Biochemist: The target is a cyanobacterial MazF, the toxin of a toxin-antitoxin pair. Its site combines strands and loops, and the binder is an antibody Fv.

Target: MPLSKLTYRRGEIRWVRLDPTEGAEAKKTRPCLIVQNDTMNQYGLLTIVMPLRPGSKQAPYAVNIQASSQNGLDKERFIDVGQIRAVDGQRILGLLGVLEPS

Starting design: VH: EVKLLESGGGLVKPGGSLKLSCTASGIDFGHYAMSWVRQIPEKRLEWVASILYAGKAFYPDSVAGRFTISRDNVRNILYLQMSSLRSEDTALYYCARSPLFDYWGQGTLVTVSS VL: DIVMTQAAFSNPVTLGTSASISCRSTKSLVNSFGIILLYWYLQKPGQSPQLLIYQGSYLFSGVPNRFSSSGSGTDFTLRISRVEAEDVGVYYCAQGYQDPFTFGGGTKLEIK

The predicted pose of the binder on its target:
């Protein structure tokens, strides 16, 4: 079913095809956390994601995440809450994992 | 069509070594975590190793330090290097796509016997 | 480690009737986002395991909707409506809430 709507859930970490901010990087996929509630994920055309950026950040509004078998990341990353993005659900690609309880 | 095919199993003495391979086709191998899961005869499935798309690996305590998972994303091959084998490592070893374990190979049998 | 407990055999059922298979975990499998990190697999005779249900209640692609799962804490039930001969095999629950990933001991579905 190549064009069926993918089911994605709040708390999943997925590959997401993000819009380019500049030029030739239009094709980049990046790990993102799905933060939209699942009622809207089921029925809406858009979802809300937070990119997981490489490195760490020591600030009260940043969450640092270590790579784990559960979340499927490549290395330590952080969520910068200022980078919330609304994306078309068709940009949500393969499942990397699920964010741990904390 | 996803296909996972394990190979490299056999009979080995305690303390010996063995390297398993799993060839993958029909998936975008380089974007998925992959795992080895073993089935102890007639009963348990036991997770043995996982490797994330960029190569970070995870193991349970039962095999940590003895088993090494690795991957070749060019040839689409997953490996399990087993060393210091014990009788309790005797099992059918499956290759599986993680994190869902939604596709499994047919398994390759490893027998550790003196 | 989280221990997943299943009975080795289900109550025998007649073809075309419903079956239930229970699973218990030693720890709640619900994360802070409400995702239940519980999975169900079927191993038919002579075959590898196959995924039936993921993240508590979601049917994997190609799995008939006569399979369903319920539960939200440490007690989970897989239900099979209108059991068919092809449903014979061993059903495993598993958790992905924390390392190590662990499986139940399996429940063999018996038909009268």

Structural biologist: These structures and binding effects are computed estimates, not measurements. Numbering runs sequentially along each chain. H: and L: mark the heavy and light chains, and unprefixed residues are the target's. Each design is built on and compared with the reference, the best so far.

Biochemist: Does binding get worse or better with H:alanine 54 to glycine?

Structural biologist: Much better, the prediction says, so this becomes the reference. The alanine in CDR-H2 rested against Asp74, which glycine only grazes. Losing the methyl may let the loop settle closer, since H:Leu52 now also reaches Ala67, Ser68 and Leu73.

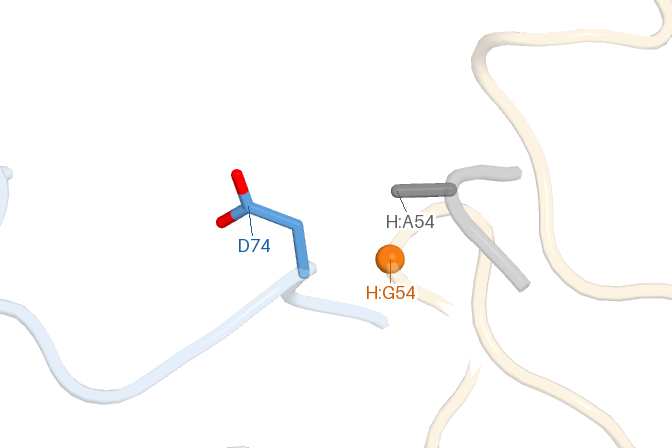
H:alanine 54 to glycine beside Asp74, with old side chains gray, new ones orange and target residues blue. These views use one predicted model apiece and draw its polar contacts as dashes; the description keeps to bonds found in a majority of the models.

Biochemist: Is L:glycine 96 to tyrosine with L:aspartate 99 to histidine a gain-of-binding design?

Structural biologist: No, it is predicted to lose binding. In CDR-L3, the aspartate hydrogen-bonded to Ser69 and Gln70, while histidine keeps only Ser69. The tyrosine adds bulk but, like glycine, hardly meets Gln70.

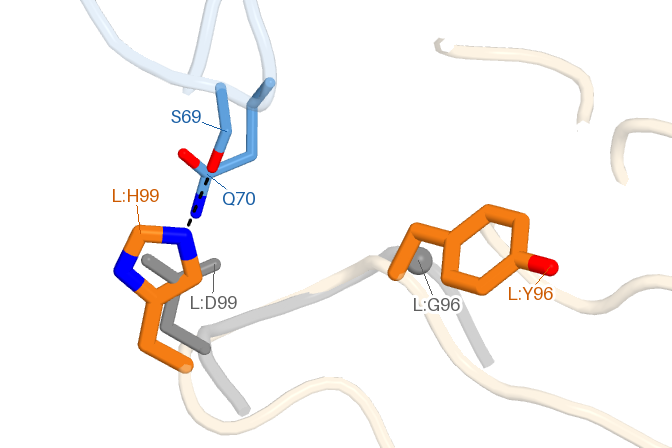
L:glycine 96 to tyrosine and L:aspartate 99 to histidine near Ser69 and Gln70.

Biochemist: What's the verdict on H:leucine 52 to asparagine with H:lysine 56 to asparagine?

Structural biologist: Unfavourable, with weaker predicted binding. H:Asn52 trades some of leucine's packing for hydrogen bonds to the Ser68 and Leu73 backbone. H:Asn56 loses lysine's bond to the Ala67 backbone and finds no firm replacement, which may outweigh that gain.

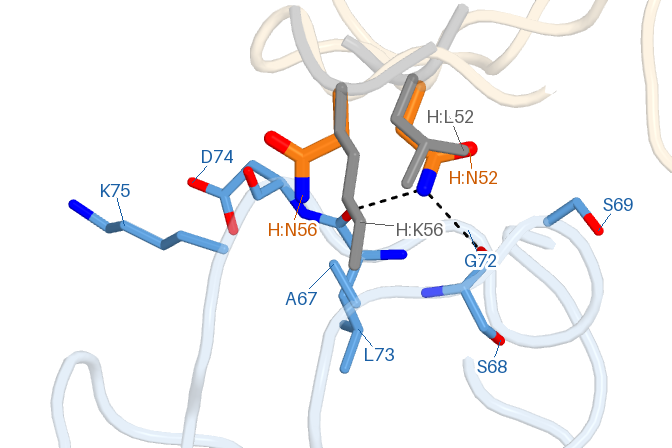
Asparagine swaps at H:52 and H:56 beside Ala67, Ser68 and Leu73.

Biochemist: Do we get a poorer binder from H:histidine 31 to asparagine, H:leucine 52 to aspartate, L:phenylalanine 33 to asparagine and L:isoleucine 35 to valine?

Structural biologist: Yes, a far poorer one is predicted, with no reliable placement on the target. The histidine lay against Trp15, the leucine along the Ala67 to Leu73 loop, and the CDR-L1 pair around Gly11. Stripping nonpolar surface from several patches at once is plausibly too much.

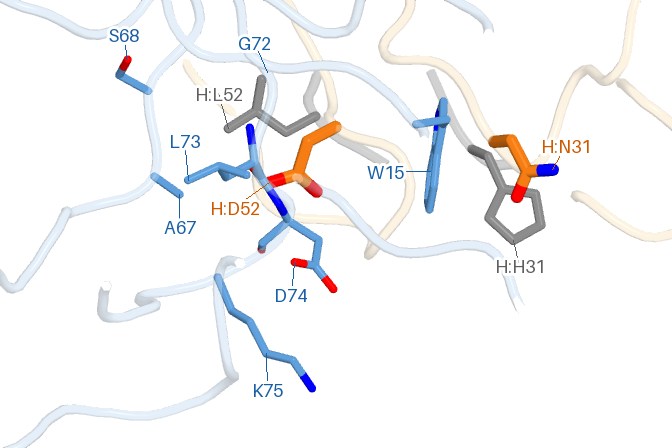
H:histidine 31 to asparagine and H:leucine 52 to aspartate near Trp15 and Leu73.

Biochemist: Worse or better with H:tyrosine 32 to asparagine and H:tyrosine 53 to lysine?

Structural biologist: Much worse, most likely, and the modelled docking is again uncertain. Both rings leaned on Trp15, with H:Tyr32 also reaching Gly94 and H:Tyr53 reaching Leu73, Asp74 and Leu96. Polar replacements probably cover this largely hydrophobic patch poorly.

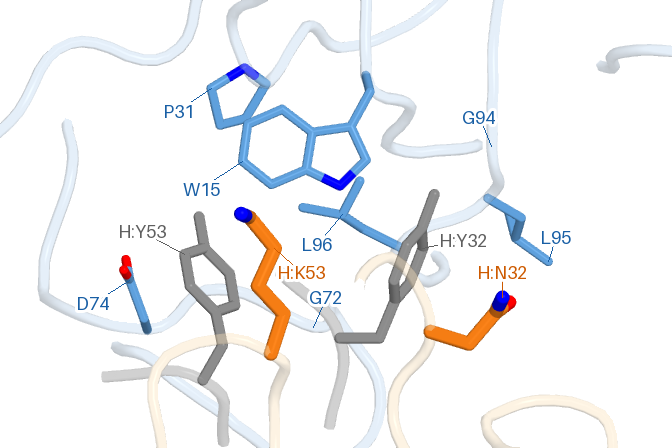
H:tyrosine 32 to asparagine and H:tyrosine 53 to lysine around Trp15 and Leu96.

Biochemist: Should H:serine 50 to glutamine with L:phenylalanine 101 to tyrosine count as a gain?

Structural biologist: Yes, it gains predicted binding and becomes the reference. Neither old residue held steady contact with the target. Now the longer glutamine in CDR-H2 and the added hydroxyl in CDR-L3 both hydrogen-bond to Ser69, backbone included. Extra polar reach seems to help, though the credit cannot be divided.

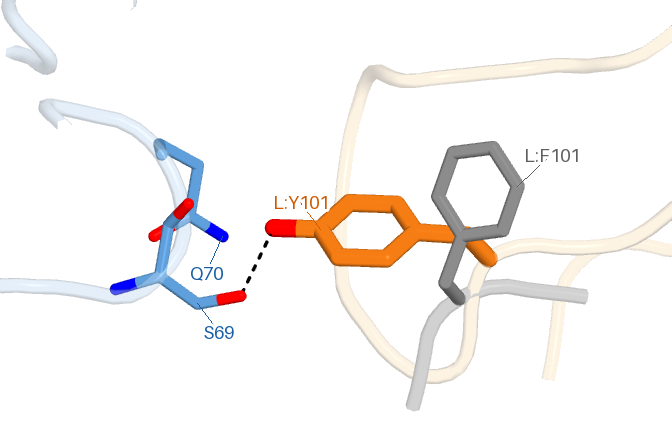
L:phenylalanine 101 to tyrosine beside Ser69 and Gln70.

Biochemist: And the verdict on H:histidine 31 to methionine?

Structural biologist: Neutral. Predicted binding is about unchanged, so the reference stays. Both residues lie against Trp15 and hydrogen-bond to it through their own backbone, which needs no particular side chain.

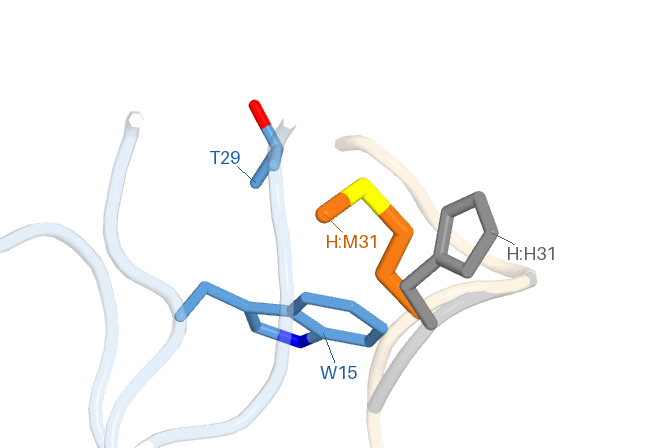
H:histidine 31 to methionine near Trp15 and Thr29.

Biochemist: Does H:tyrosine 53 to alanine with H:leucine 100 to valine make a poorer binder?

Structural biologist: Yes, poorer in the prediction. Alanine still touches Asp74 but gives up tyrosine's hydrogen bond to it and the packing with Trp15, Leu73 and Leu96. In CDR-H3, valine falls almost short of Leu95, which leucine reached. Both presumably leave gaps.

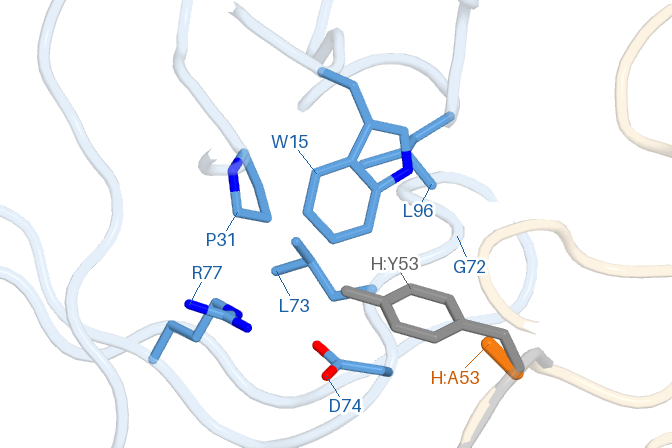
H:tyrosine 53 to alanine among Trp15, Leu73, Asp74 and Leu96.

Biochemist: Is binding worse or better with L:asparagine 31 to tyrosine?

Structural biologist: Most likely neither. The asparagine only skimmed Val98 and Leu99, whereas the ring lies against Gln70, Val98, Glu100 and Pro101. Losses elsewhere may offset that, as L:Leu37 leaves Val98 and H:Gln50 lets go of the Ser69 backbone.

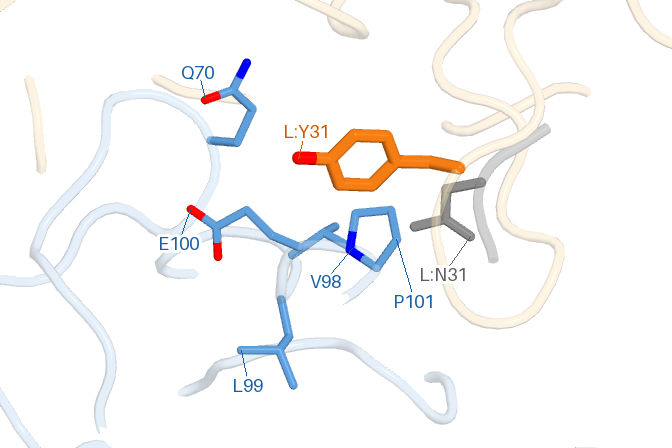
L:asparagine 31 to tyrosine near Gln70, Val98 and Pro101.

Biochemist: Is H:glycine 54 to serine with L:leucine 37 to proline a gain?

Structural biologist: No, a large loss is predicted, and the complex cannot be modelled with confidence. Serine puts a side chain back beside Asp74, where removing one helped. Proline replaces a leucine touching Val98 and could distort CDR-L1. Either could be responsible.

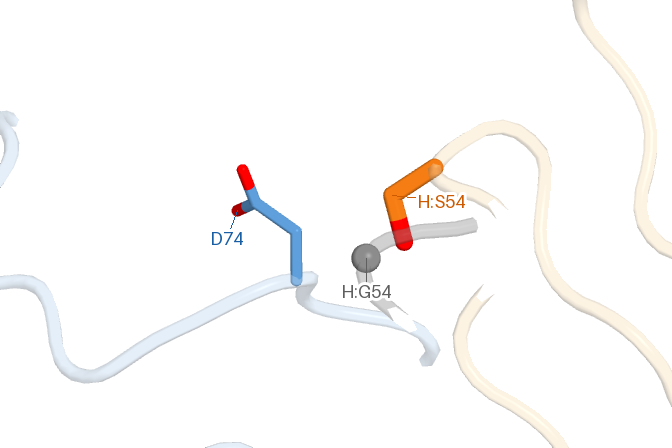
H:glycine 54 to serine beside Asp74.

Biochemist: What's the verdict on H:tyrosine 32 to lysine with L:tyrosine 58 to isoleucine?

Structural biologist: Very unfavourable, with much weaker predicted binding. Lysine still touches Gly94 but loses the bond to its backbone and the ring's contact with Trp15 and Leu95. In CDR-L2, isoleucine meets Ser4 and Arg9 but cannot hydrogen-bond to Arg9 as tyrosine did. Each tyrosine offered both a flat face and a hydroxyl.

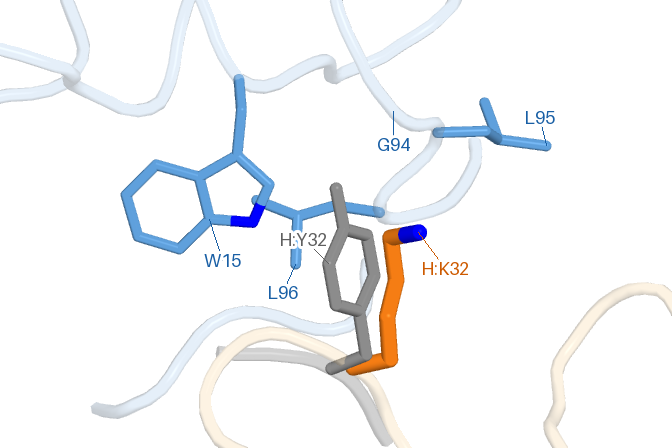
H:tyrosine 32 to lysine near Trp15, Gly94 and Leu95.

Biochemist: Is L:asparagine 31 to glutamate with L:phenylalanine 33 to leucine a poorer binder?

Structural biologist: Yes, it is expected to be poorer. Glutamate stays as peripheral as asparagine, just brushing Leu99. Leucine keeps Gly11 and Leu99 but misses Arg10, suggesting that the ring's breadth is useful.

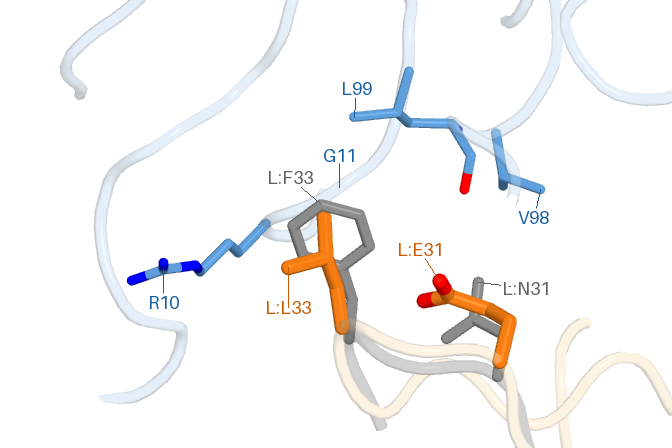
L:asparagine 31 to glutamate and L:phenylalanine 33 to leucine near Arg10, Gly11 and Leu99.

Biochemist: Worse or better with H:phenylalanine 58 to methionine and L:phenylalanine 33 to methionine?

Structural biologist: Much worse, most likely. H:Met58 keeps Ser69 but loses Ser68, while L:Met33 keeps Arg10 and Gly11 but loses Leu99. H:Gln50 and L:Tyr101 also drop bonds to Ser69. Flexible chains may brace these surfaces less well than rings.

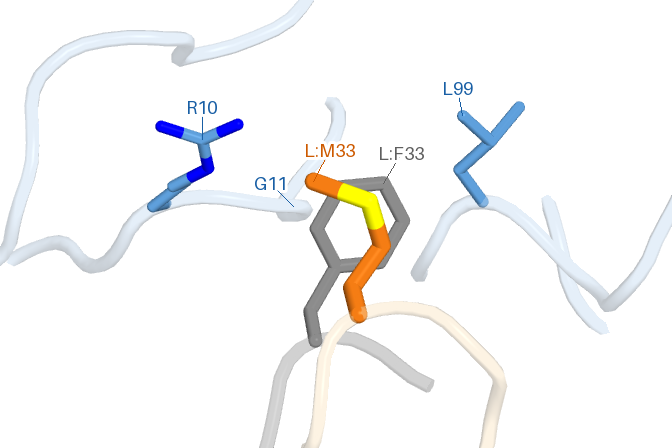
L:phenylalanine 33 to methionine near Arg10, Gly11 and Leu99.

Biochemist: Is there a gain from combining H:histidine 31 to methionine, H:alanine 33 to asparagine, H:leucine 52 to asparagine and H:lysine 56 to asparagine?

Structural biologist: Yes, it gains predicted binding and becomes the reference. H:Met31 preserves the Trp15 contacts. Where alanine had no steady contact, H:Asn33 bonds to the backbone of Gly72 and Leu96. H:Asn52 again bonds to that of Ser68 and Leu73, and H:Asn56 exchanges lysine's Ala67 bond for the Leu73 and Asp74 backbone. Short amides can both donate and accept hydrogen bonds, which suits exposed backbone.

The swaps at H:52 and H:56 fared worse earlier, so context matters. H:Asn33 may make the difference, but it is not isolated, and H:Gln50 and L:Tyr101 have also arrived since.

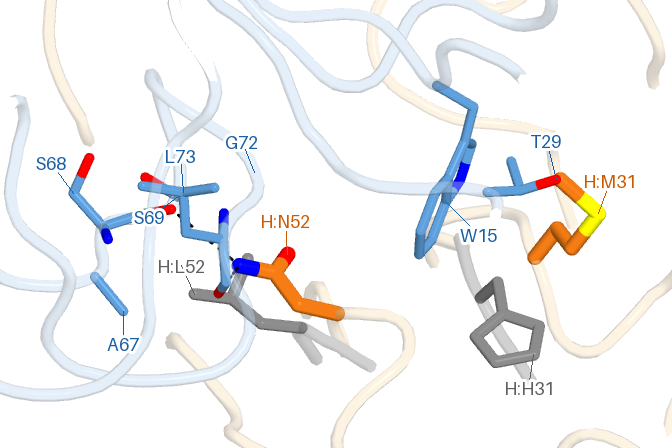
H:histidine 31 to methionine and H:leucine 52 to asparagine near Trp15, Ser68 and Leu73.

Biochemist: Your verdict on H:asparagine 33 to serine, H:asparagine 52 to threonine, H:asparagine 56 to lysine and L:tyrosine 97 to phenylalanine?

Structural biologist: Unfavourable, with weaker computed binding. Serine and lysine lose the asparagines' backbone bonds, and threonine keeps only the one to Leu73. L:Phe97 retains tyrosine's main-chain bond to Gln70, so the dismantled heavy-chain network is the likelier cause.

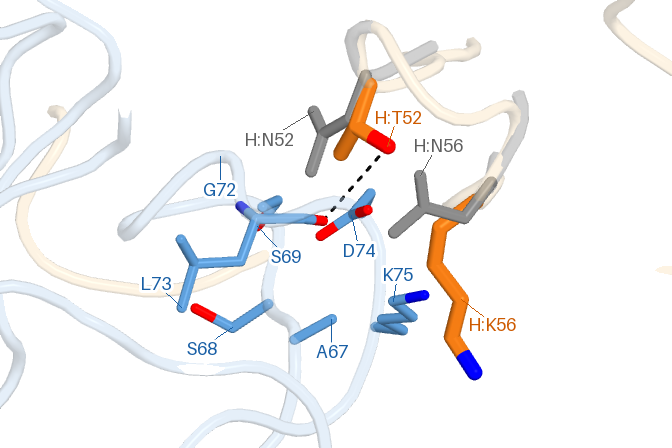
H:asparagine 52 to threonine and H:asparagine 56 to lysine near Ser68, Leu73 and Asp74.

Biochemist: Does H:methionine 31 to isoleucine with H:proline 99 to valine give a poorer binder?

Structural biologist: Yes, a poorer one is predicted. Isoleucine keeps methionine's hold on Trp15, but valine loses proline's snug contact with Leu95 and Leu96. Proline's rigid ring may shape CDR-H3 to fit them.

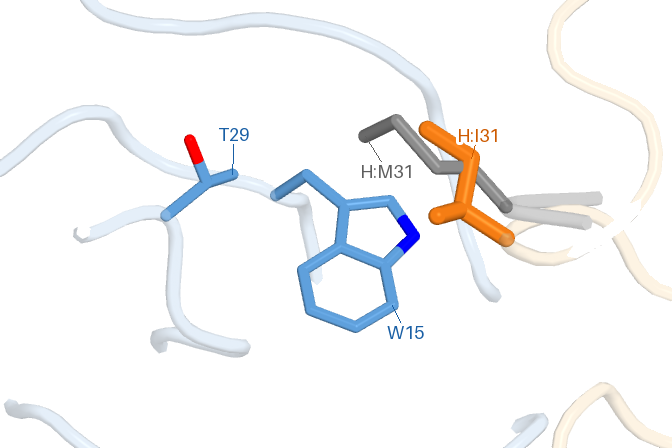
H:methionine 31 to isoleucine near Trp15 and Thr29.

Biochemist: Worse or better with H:leucine 100 to glutamine and L:tyrosine 97 to leucine?

Structural biologist: Most likely neither, so the reference stands. Glutamine reaches Leu95 as leucine did and valine scarcely could, hinting that length matters more than polarity. L:Leu97 loses the main-chain bond to Gln70 at little apparent cost.

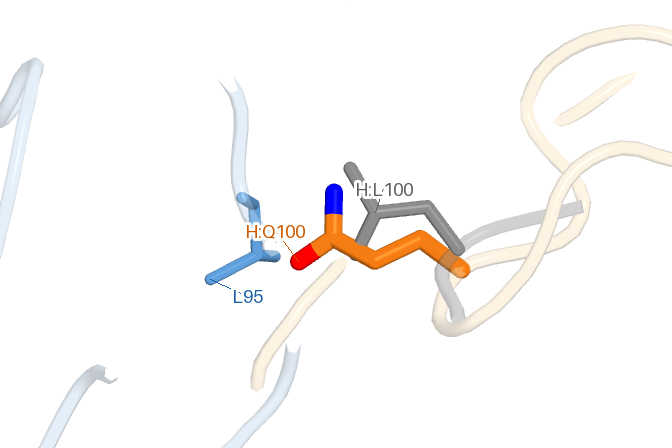
H:leucine 100 to glutamine beside Leu95.

Biochemist: Which design is best overall?

Structural biologist: The one carrying H:Met31, H:Asn33, H:Gln50, H:Asn52, H:Gly54, H:Asn56 and L:Tyr101. It is predicted to bind far better than the start, with a confidently modelled interface.

Final design: VH: EVKLLESGGGLVKPGGSLKLSCTASGIDFGMYNMSWVRQIPEKRLEWVAQINYGGNAFYPDSVAGRFTISRDNVRNILYLQMSSLRSEDTALYYCARSPLFDYWGQGTLVTVSS VL: DIVMTQAAFSNPVTLGTSASISCRSTKSLVNSFGIILLYWYLQKPGQSPQLLIYQGSYLFSGVPNRFSSSGSGTDFTLRISRVEAEDVGVYYCAQGYQDPYTFGGGTKLEIK

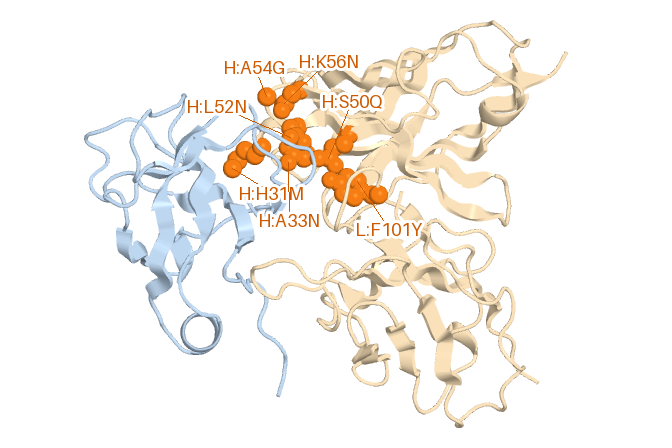
The final complex, with the target pale blue, the binder pale orange and changed side chains as orange spheres.

Biochemist: So what does this target want from a binder?

Structural biologist: The predictions favour polar partners along the Ser68 to Asp74 loop: asparagines at H:33, H:52 and H:56 together, H:Gln50, L:Tyr101 and L:Asp99 around Ser69, and glycine at H:54. They also favour rings: H:Tyr32 and H:Tyr53 at the Trp15 patch, H:Pro99 against Leu95 and Leu96, H:Phe58 over Ser68 and Ser69, and L:Phe33 and L:Tyr58 by Arg9 to Gly11.

H:31, L:31, L:97 and H:100 tolerate some variation, though H:100 seems to need reach. Most losses involved several swaps, so individual blame is tentative. Still, the predictions argue against shrinking or replacing those rings, adding a side chain at H:54, or breaking up the asparagine network.